The starting design was an antibody Fv modelled against TonB, a protein of the Gram-negative bacterium Pseudomonas. Its heavy chain lay over a target strand and neighbouring loops, while its light chain reached along the same strand and across a helix.

Target: MLAHLQKYKKYPPGAQRSGKEGMNRLRFVVDGEGNVLSYELEGRSGNADLDRATLEMIRKAQPLPKPPADLLKNGSVELVAPFVYNIDKRRR

Starting design: VH: QVQLKQSGPGLVQPSQSLSITCTVSGFSLTSYIVHWVRQSPGKGLEWLGVIYNRGNTKYNTPFTSRLSINKDNSKSQVFFKMNSLQSNDTAIYYCARTIKYEPHVMAYWGQGTLVTVSA VL: DILLTQSPVILSVSPGERVSFSCRASQSVLDELHWYQQRTNGSPRLLIKYASELVDGIPSRFSGSGSGTDFTLSINSVESEDIADYYCQQVLSRPFTFGAGTKLELK

In silico complex, binder last:
Amino acid sequence: MLAHLQKYKKYPPGAQRSGKEGMNRLRFVVDGEGNVLSYELEGRSGNADLDRATLEMIRKAQPLPKPPADLLKNGSVELVAPFVYNIDKRRR
Amino acid sequence: QVQLKQSGPGLVQPSQSLSITCTVSGFSLTSYIVHWVRQSPGKGLEWLGVIYNRGNTKYNTPFTSRLSINKDNSKSQVFFKMNSLQSNDTAIYYCARTIKYEPHVMAYWGQGTLVTVSA
Amino acid sequence: DILLTQSPVILSVSPGERVSFSCRASQSVLDELHWYQQRTNGSPRLLIKYASELVDGIPSRFSGSGSGTDFTLSINSVESEDIADYYCQQVLSRPFTFGAGTKLELK
């Protein structure tokens, strides 16, 4: 699940150039087919571009990998995950 | 083609219950979610809640004690029930389906059901 | 709840004029804002999703802009069929909320 989402997470170029870092938290509900039924920012990063990037990521990443059947409750699972945006320390 | 057809207008006595049926065609309720929105003179457009493809629901907080949304996938019907109506519940009630992969984008709307709560 | 304030309440225009509708949020909604048209006796019709994305089948004279707290819907050349009420809706956080609308009418 998280490795799949990382493929669609994009550091906004403007935020990256400006050195903006942060972490947001996303609450989302996934069905047995990998469809996202709902999503909501549970915690904002303090930067609107980073928050928008996470919302675009969850929309574009669908369908997600199918959740393991033992995690489904009435055909879906609710997850809360952090998404971290850090600048590579090697950049000068 | 996607259609959402709602049961007709209703006159409801104070404290009674409202029931609306939203009958859908052109898609399966097992694959899509349905939101409910009402439009009243006092509060305008107001989001009421949602029923997900598996039948679980979320309601706008003021309505949690008196709103019940259910569905029958085999009949392609969503059922909206609200108890204890008062005059400020007079409104047009809508069901609306989302776009695939976009659960917050209400792109397909029923024709609306005018509900009048008598004084 | 996030309050959406639309202004003005009424816009009066002649066909062919450019018109703009304003929606201001009480707190940032990022780009999570949609625009709807509602004709007399009609249901809401989705025009713009995510502040600026034109929905399939909507004429290209409609456009949306803005982010955060200030949003604009524009019609670059009004046609008579555009006479309607226009609403913004935020979907960043529950409960999803709508503005009170702006009525577009002909002079």

Residues are numbered sequentially along each chain. All structures and binding effects were computed and would need confirming by experiment.

The first trial put tryptophan in place of light-chain Leu92, a CDR-L3 residue that grazed target Leu41, Arg44 and Leu55. With this mutation, predicted affinity fell sharply. No reliable bound arrangement emerged, possibly because the indole ring was too bulky for the site.

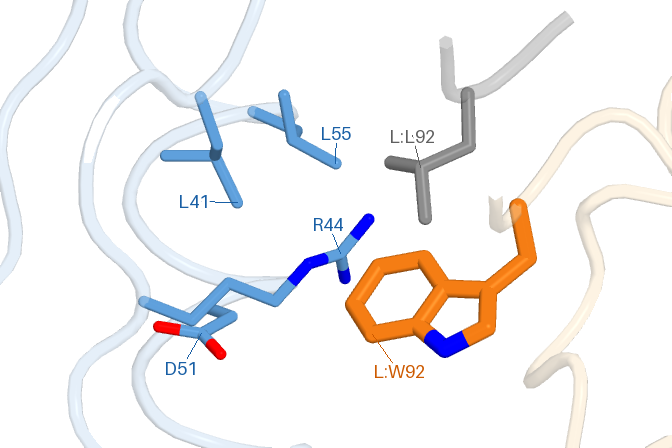
Tryptophan in place of light-chain Leu92 near target Leu41, Arg44 and Leu55, with the old side chain gray, the new one orange and target residues blue. In every panel, a dashed line is a polar contact in that particular model; the description keeps to bonds found in a majority of the models.

The second trial combined phenylalanine in place of heavy-chain Tyr52 (CDR-H2), which rested on target Leu37 and Ser38, with isoleucine in place of light-chain Leu92. Introduced into the starting design, the pair produced a gain in predicted binding and became the baseline. Phe52 kept the tyrosine's contacts, Ile92 lightly touched target Glu40, Arg44 and Leu55, and light-chain Ser93 settled against Glu40. The nonpolar fit may have improved, but neither mutation could be credited alone.

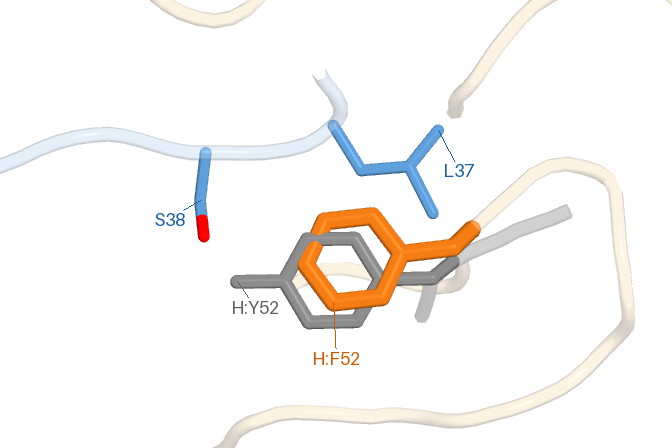
Phenylalanine in place of heavy-chain Tyr52, beside target Leu37 and Ser38.

Next came valine in place of heavy-chain Tyr101, a CDR-H3 residue that lay against target Gln62 and Pro63 and made a backbone hydrogen bond to Gln62. Placed in the baseline, it shifted predicted binding very unfavorably. Valine kept the Gln62 contacts but no longer reached Pro63. Aromatic rings stack well on proline, and losing that contact was the likely cost.

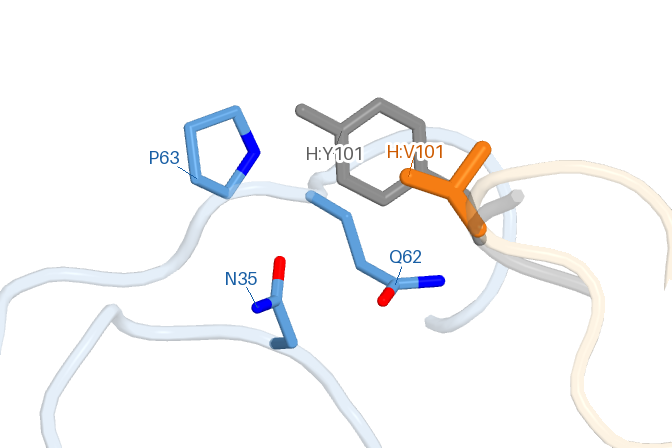
Valine in place of heavy-chain Tyr101, near target Gln62 and Pro63.

The fourth trial paired tyrosine in place of heavy-chain Phe52, which contacted target Leu37 and Ser38, with tyrosine in place of light-chain Ser93, which lay against target Glu40. When both were introduced, the modelled complex was about as tight as before, and the baseline stood. Tyr93 kept the Glu40 contact and hydrogen-bonded to target Arg44 and the Leu41 backbone, while Tyr52 lost touch with Ser38. The effects may have cancelled, or both may have been small.

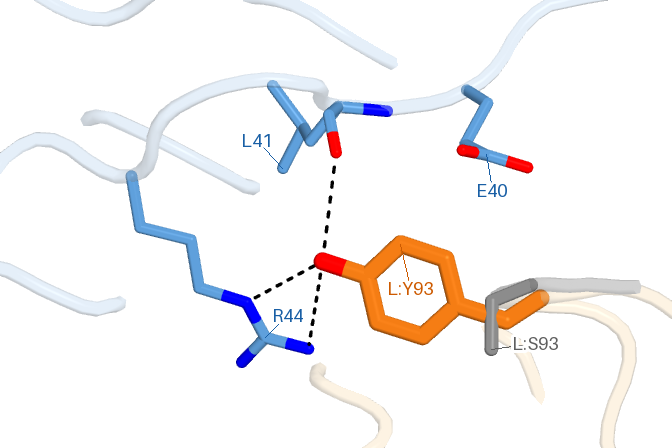
Tyrosine in place of light-chain Ser93, beside target Glu40, Leu41 and Arg44.

The fifth trial put asparagine in place of heavy-chain Tyr101, over target Gln62 and Pro63, and glutamine in place of heavy-chain His104, which leaned on target Tyr39. The binder bearing both was predicted to underperform the baseline by a wide margin. Gln104 still met Tyr39, but Asn101 missed Pro63, and a hydrogen bond from heavy-chain Asn53 to target Asp31 disappeared. This trial alone could not apportion the loss.

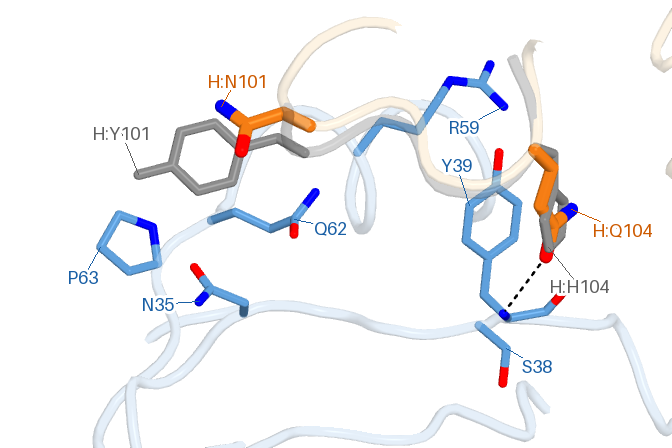
Asparagine and glutamine in place of heavy-chain Tyr101 and His104, near target Tyr39, Gln62 and Pro63.

Arginine was then tried in place of heavy-chain Asn53, the CDR-H2 residue hydrogen-bonded to target Asp31. Once the binder carried it, computed affinity dropped steeply. Arginine formed salt bridges with target Asp31 and Glu33 and contacted Asn35, so the contacts did not explain the result. Such bridges may not always repay the cost of desolvating and ordering a long, charged side chain.

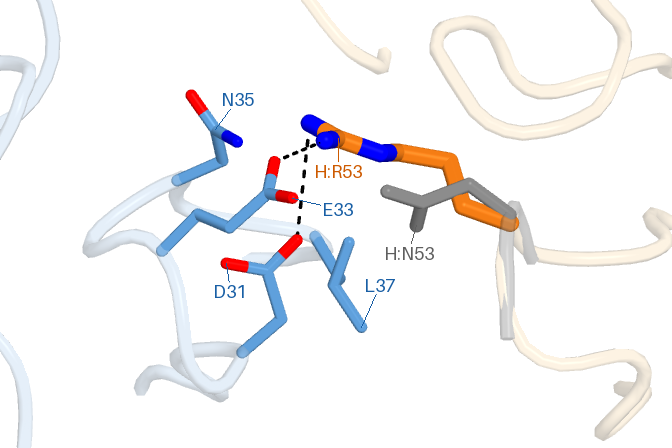
Arginine in place of heavy-chain Asn53, near target Asp31, Glu33 and Asn35.

The seventh trial tested asparagine alone in place of heavy-chain Tyr101, the partner of target Gln62 and Pro63. Introduced into the baseline, it produced a large loss in predicted binding. The Gln62 contacts survived, but the Pro63 contact and the bond from heavy-chain Asn53 to target Asp31 again vanished. This mutation was therefore enough to account for the fifth trial's loss, leaving the effect of Gln104 unresolved.

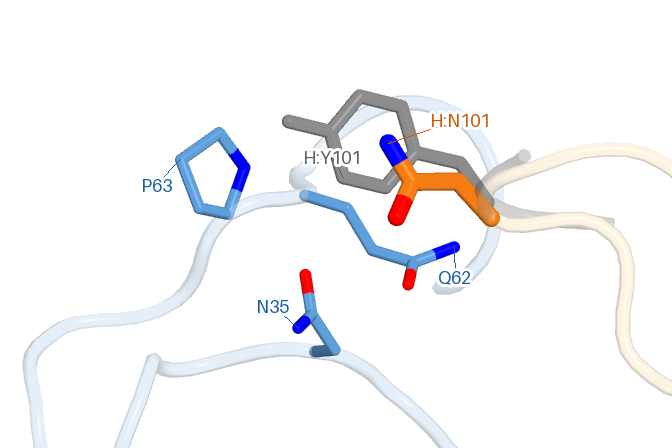
Asparagine in place of heavy-chain Tyr101, near target Gln62 and Pro63.

The eighth trial combined histidine in place of heavy-chain Pro103, which sat on target Leu37 and Tyr39, with arginine in place of light-chain Ser28, which made a backbone hydrogen bond to target Arg44. Together they shifted predicted binding strongly for the worse. The binder could not be placed on the target with confidence. Histidine may have disturbed the shape of CDR-H3, or arginine may have repelled Arg44.

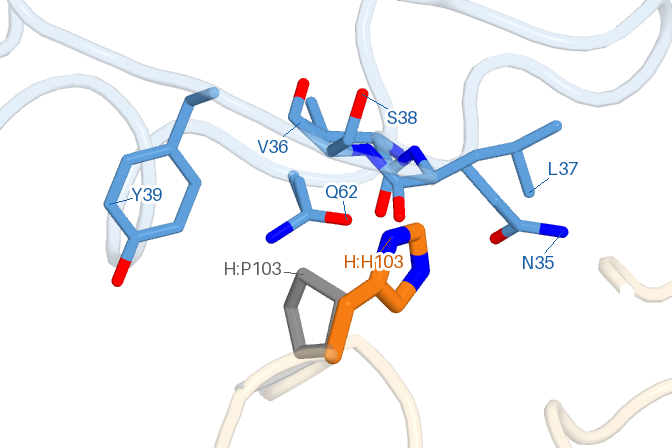
Histidine in place of heavy-chain Pro103, laid onto the earlier design's pose near target Leu37 and Tyr39.

Glutamate was next put in place of light-chain Arg94, which had formed a salt bridge with target Glu40 at the start but now only brushed Ser38 and Glu40. When it was introduced, the modelled complex was tighter, and this design became the baseline. Glu94 made only marginal contact with Glu40, itself acidic, so the contacts offered no clear reason for the gain.

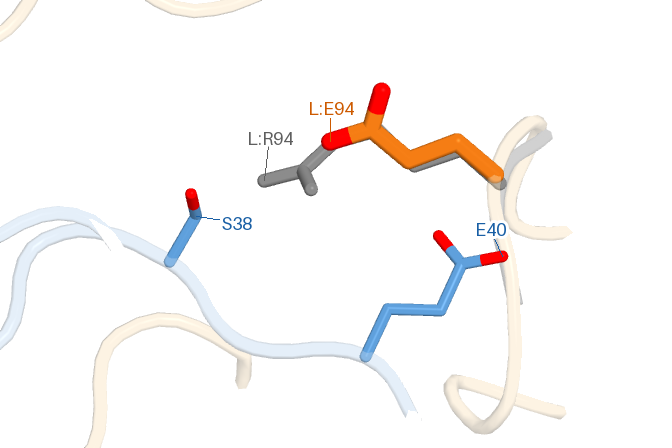
Glutamate in place of light-chain Arg94, near target Ser38 and Glu40.

The tenth trial put threonine in place of light-chain Ile92, which skimmed target Glu40, Arg44 and Leu55. The binder bearing it fell far short of the baseline in predicted binding. Threonine did not reach Leu55, light-chain Ser93 left Glu40, and light-chain Asp31 switched its salt bridge from target Arg52 to Arg59. A medium-sized nonpolar residue here probably helped to position the surrounding loops.

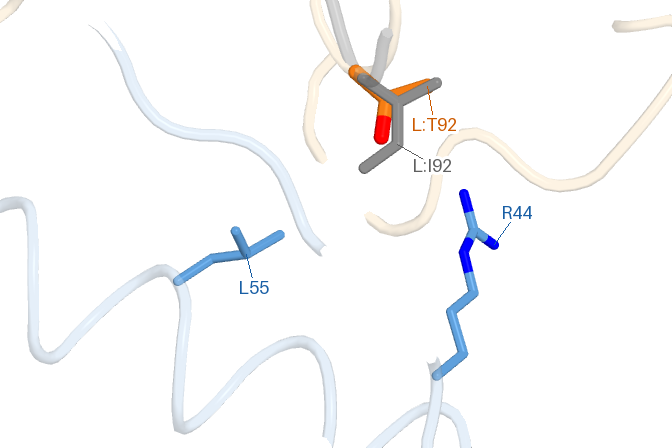
Threonine in place of light-chain Ile92, near target Arg44 and Leu55.

Lysine was then tried in place of both light-chain Ile92 and light-chain Glu94, which lightly touched target Glu40, with Ile92 also near Arg44 and Leu55. With both lysines, predicted affinity declined greatly. Lys94 hydrogen-bonded to target Ser38, but Lys92 sat close to the like charge of Arg44, and light-chain Ser28 lost its bond to that arginine. Repulsion was a plausible cause, although neither mutation was tested separately.

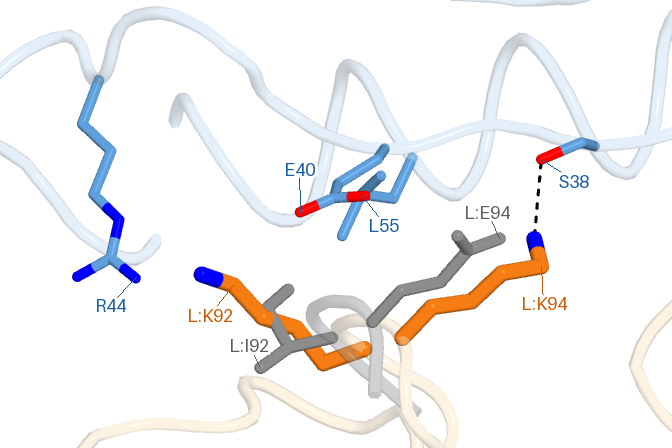
Lysines in place of light-chain Ile92 and Glu94, near target Ser38, Glu40, Arg44 and Leu55.

The twelfth trial put threonine in place of light-chain Tyr50, a CDR-L2 residue lying against Arg59 of the target helix. Introduced into the baseline, it caused a large loss in computed binding. Threonine scarcely reached Arg59, and light-chain Asp31 again traded target Arg52 for Arg59. The aromatic face had probably given the arginine a broad, possibly cation–π, contact that threonine could not supply.

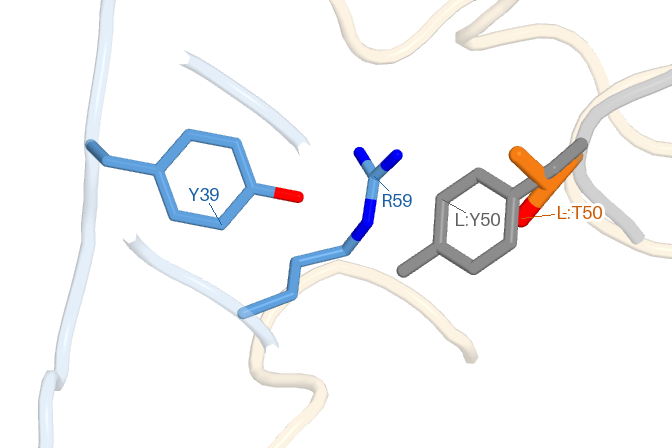
Threonine in place of light-chain Tyr50, near target Tyr39 and Arg59.

Proline followed in place of light-chain Leu30, a CDR-L1 residue resting on target Ala48 and Asp51. Placed in the baseline, it shifted predicted binding markedly downward. Proline contacted target Asp51, Arg52 and Leu55 but not Ala48. Light-chain Ser93 left target Glu40, and heavy-chain Asn53 lost its bond to target Asp31. The rigid ring may have altered how the whole binder sat, outweighing the new contacts.

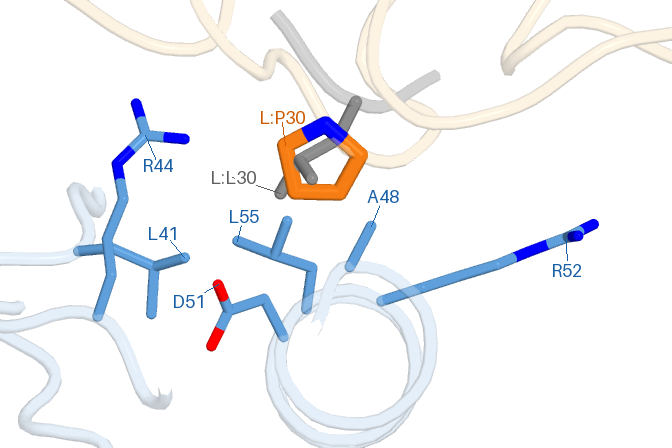
Proline in place of light-chain Leu30, near target Ala48, Asp51, Arg52 and Leu55.

The fourteenth trial put aspartate in place of light-chain Ser93, which lay against target Glu40. When it was introduced, the modelled complex was much weaker. Aspartate formed a salt bridge with target Arg44 but gave up the Glu40 contact, which both serine and tyrosine had made. An acid may have been unwelcome so near target Glu40 and light-chain Glu94.

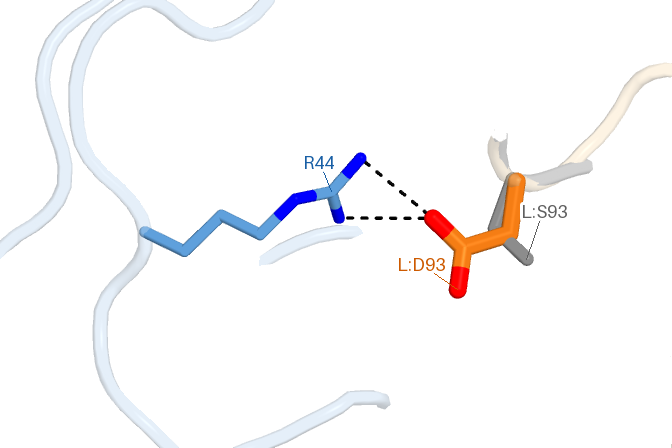
Aspartate in place of light-chain Ser93 beside target Arg44, with the old binder laid onto the new pose.

Methionine was then tried in place of heavy-chain Tyr101, over target Gln62 and Pro63. The binder bearing it was predicted to underperform the baseline, though by less than the valine and asparagine variants had trailed theirs. It too retained Gln62 and missed Pro63. Its longer nonpolar side chain may have partly stood in for the ring.

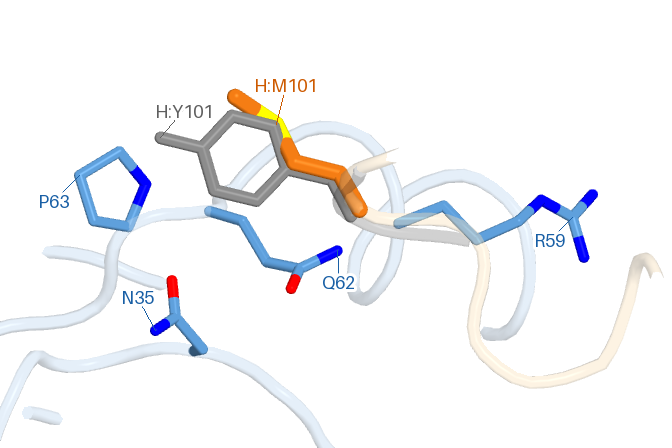
Methionine in place of heavy-chain Tyr101, near target Gln62 and Pro63.

The sixteenth trial put glycine in place of heavy-chain Arg54, a CDR-H2 residue lying against target Gly75. With this mutation, predicted affinity rose, and the design became the baseline. Glycine only grazed target Asn74, but heavy-chain Phe52 reached target Val29, and heavy-chain Asn56 hydrogen-bonded to Asn74 and the Lys73 backbone. Less bulk and more backbone freedom probably let the loop settle closer.

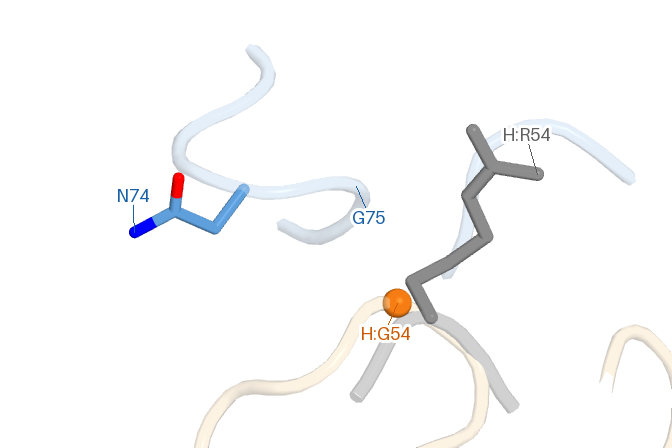
Glycine in place of heavy-chain Arg54, near target Asn74 and Gly75.

This was the best design overall, with a confidently modelled interface and predicted binding far better than at the start. It carried heavy-chain Phe52 and Gly54 and light-chain Ile92 and Glu94.

Final design: VH: QVQLKQSGPGLVQPSQSLSITCTVSGFSLTSYIVHWVRQSPGKGLEWLGVIFNGGNTKYNTPFTSRLSINKDNSKSQVFFKMNSLQSNDTAIYYCARTIKYEPHVMAYWGQGTLVTVSA VL: DILLTQSPVILSVSPGERVSFSCRASQSVLDELHWYQQRTNGSPRLLIKYASELVDGIPSRFSGSGSGTDFTLSINSVESEDIADYYCQQVISEPFTFGAGTKLELK

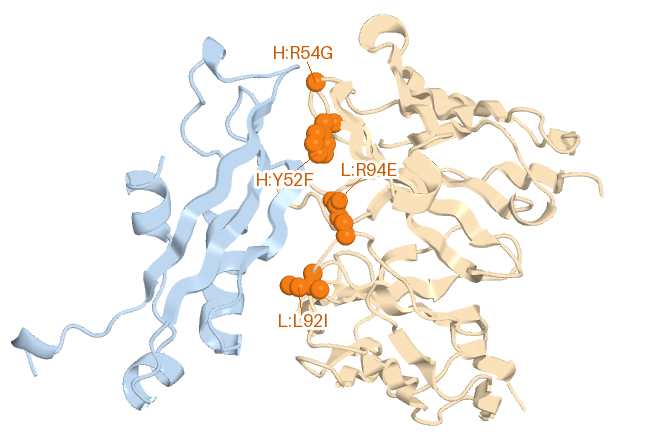
The whole final complex, with the target pale blue, the binder pale orange and side chains that differ from the start as orange spheres.

On the heavy chain, the predictions favored tyrosine at 101 to cover target Gln62 and Pro63, an aromatic ring at 52 and proline at 103 against Leu37, and histidine at 104 against Tyr39, although the last two were never tested singly. They also favored asparagine at 53 for target Asp31 and glycine at 54, which apparently let Asn56 reach the Lys73–Asn74 loop.

On the light chain, they favored leucine at 30 and tyrosine at 50 against the target helix, with Asp31 and Glu32 paired to target Arg52 and Arg59. In CDR-L3 they favored a medium-sized aliphatic residue at 92, an uncharged one at 93 and, for unclear reasons, glutamate over arginine at 94. They disfavored removing the rings that met target Pro63 and Arg59, putting proline at light-chain 30, and placing bulky or polar residues at light-chain 92. New charges at heavy-chain 53 and light-chain 93 were also best avoided, since both formed salt bridges yet sharply lowered predicted binding.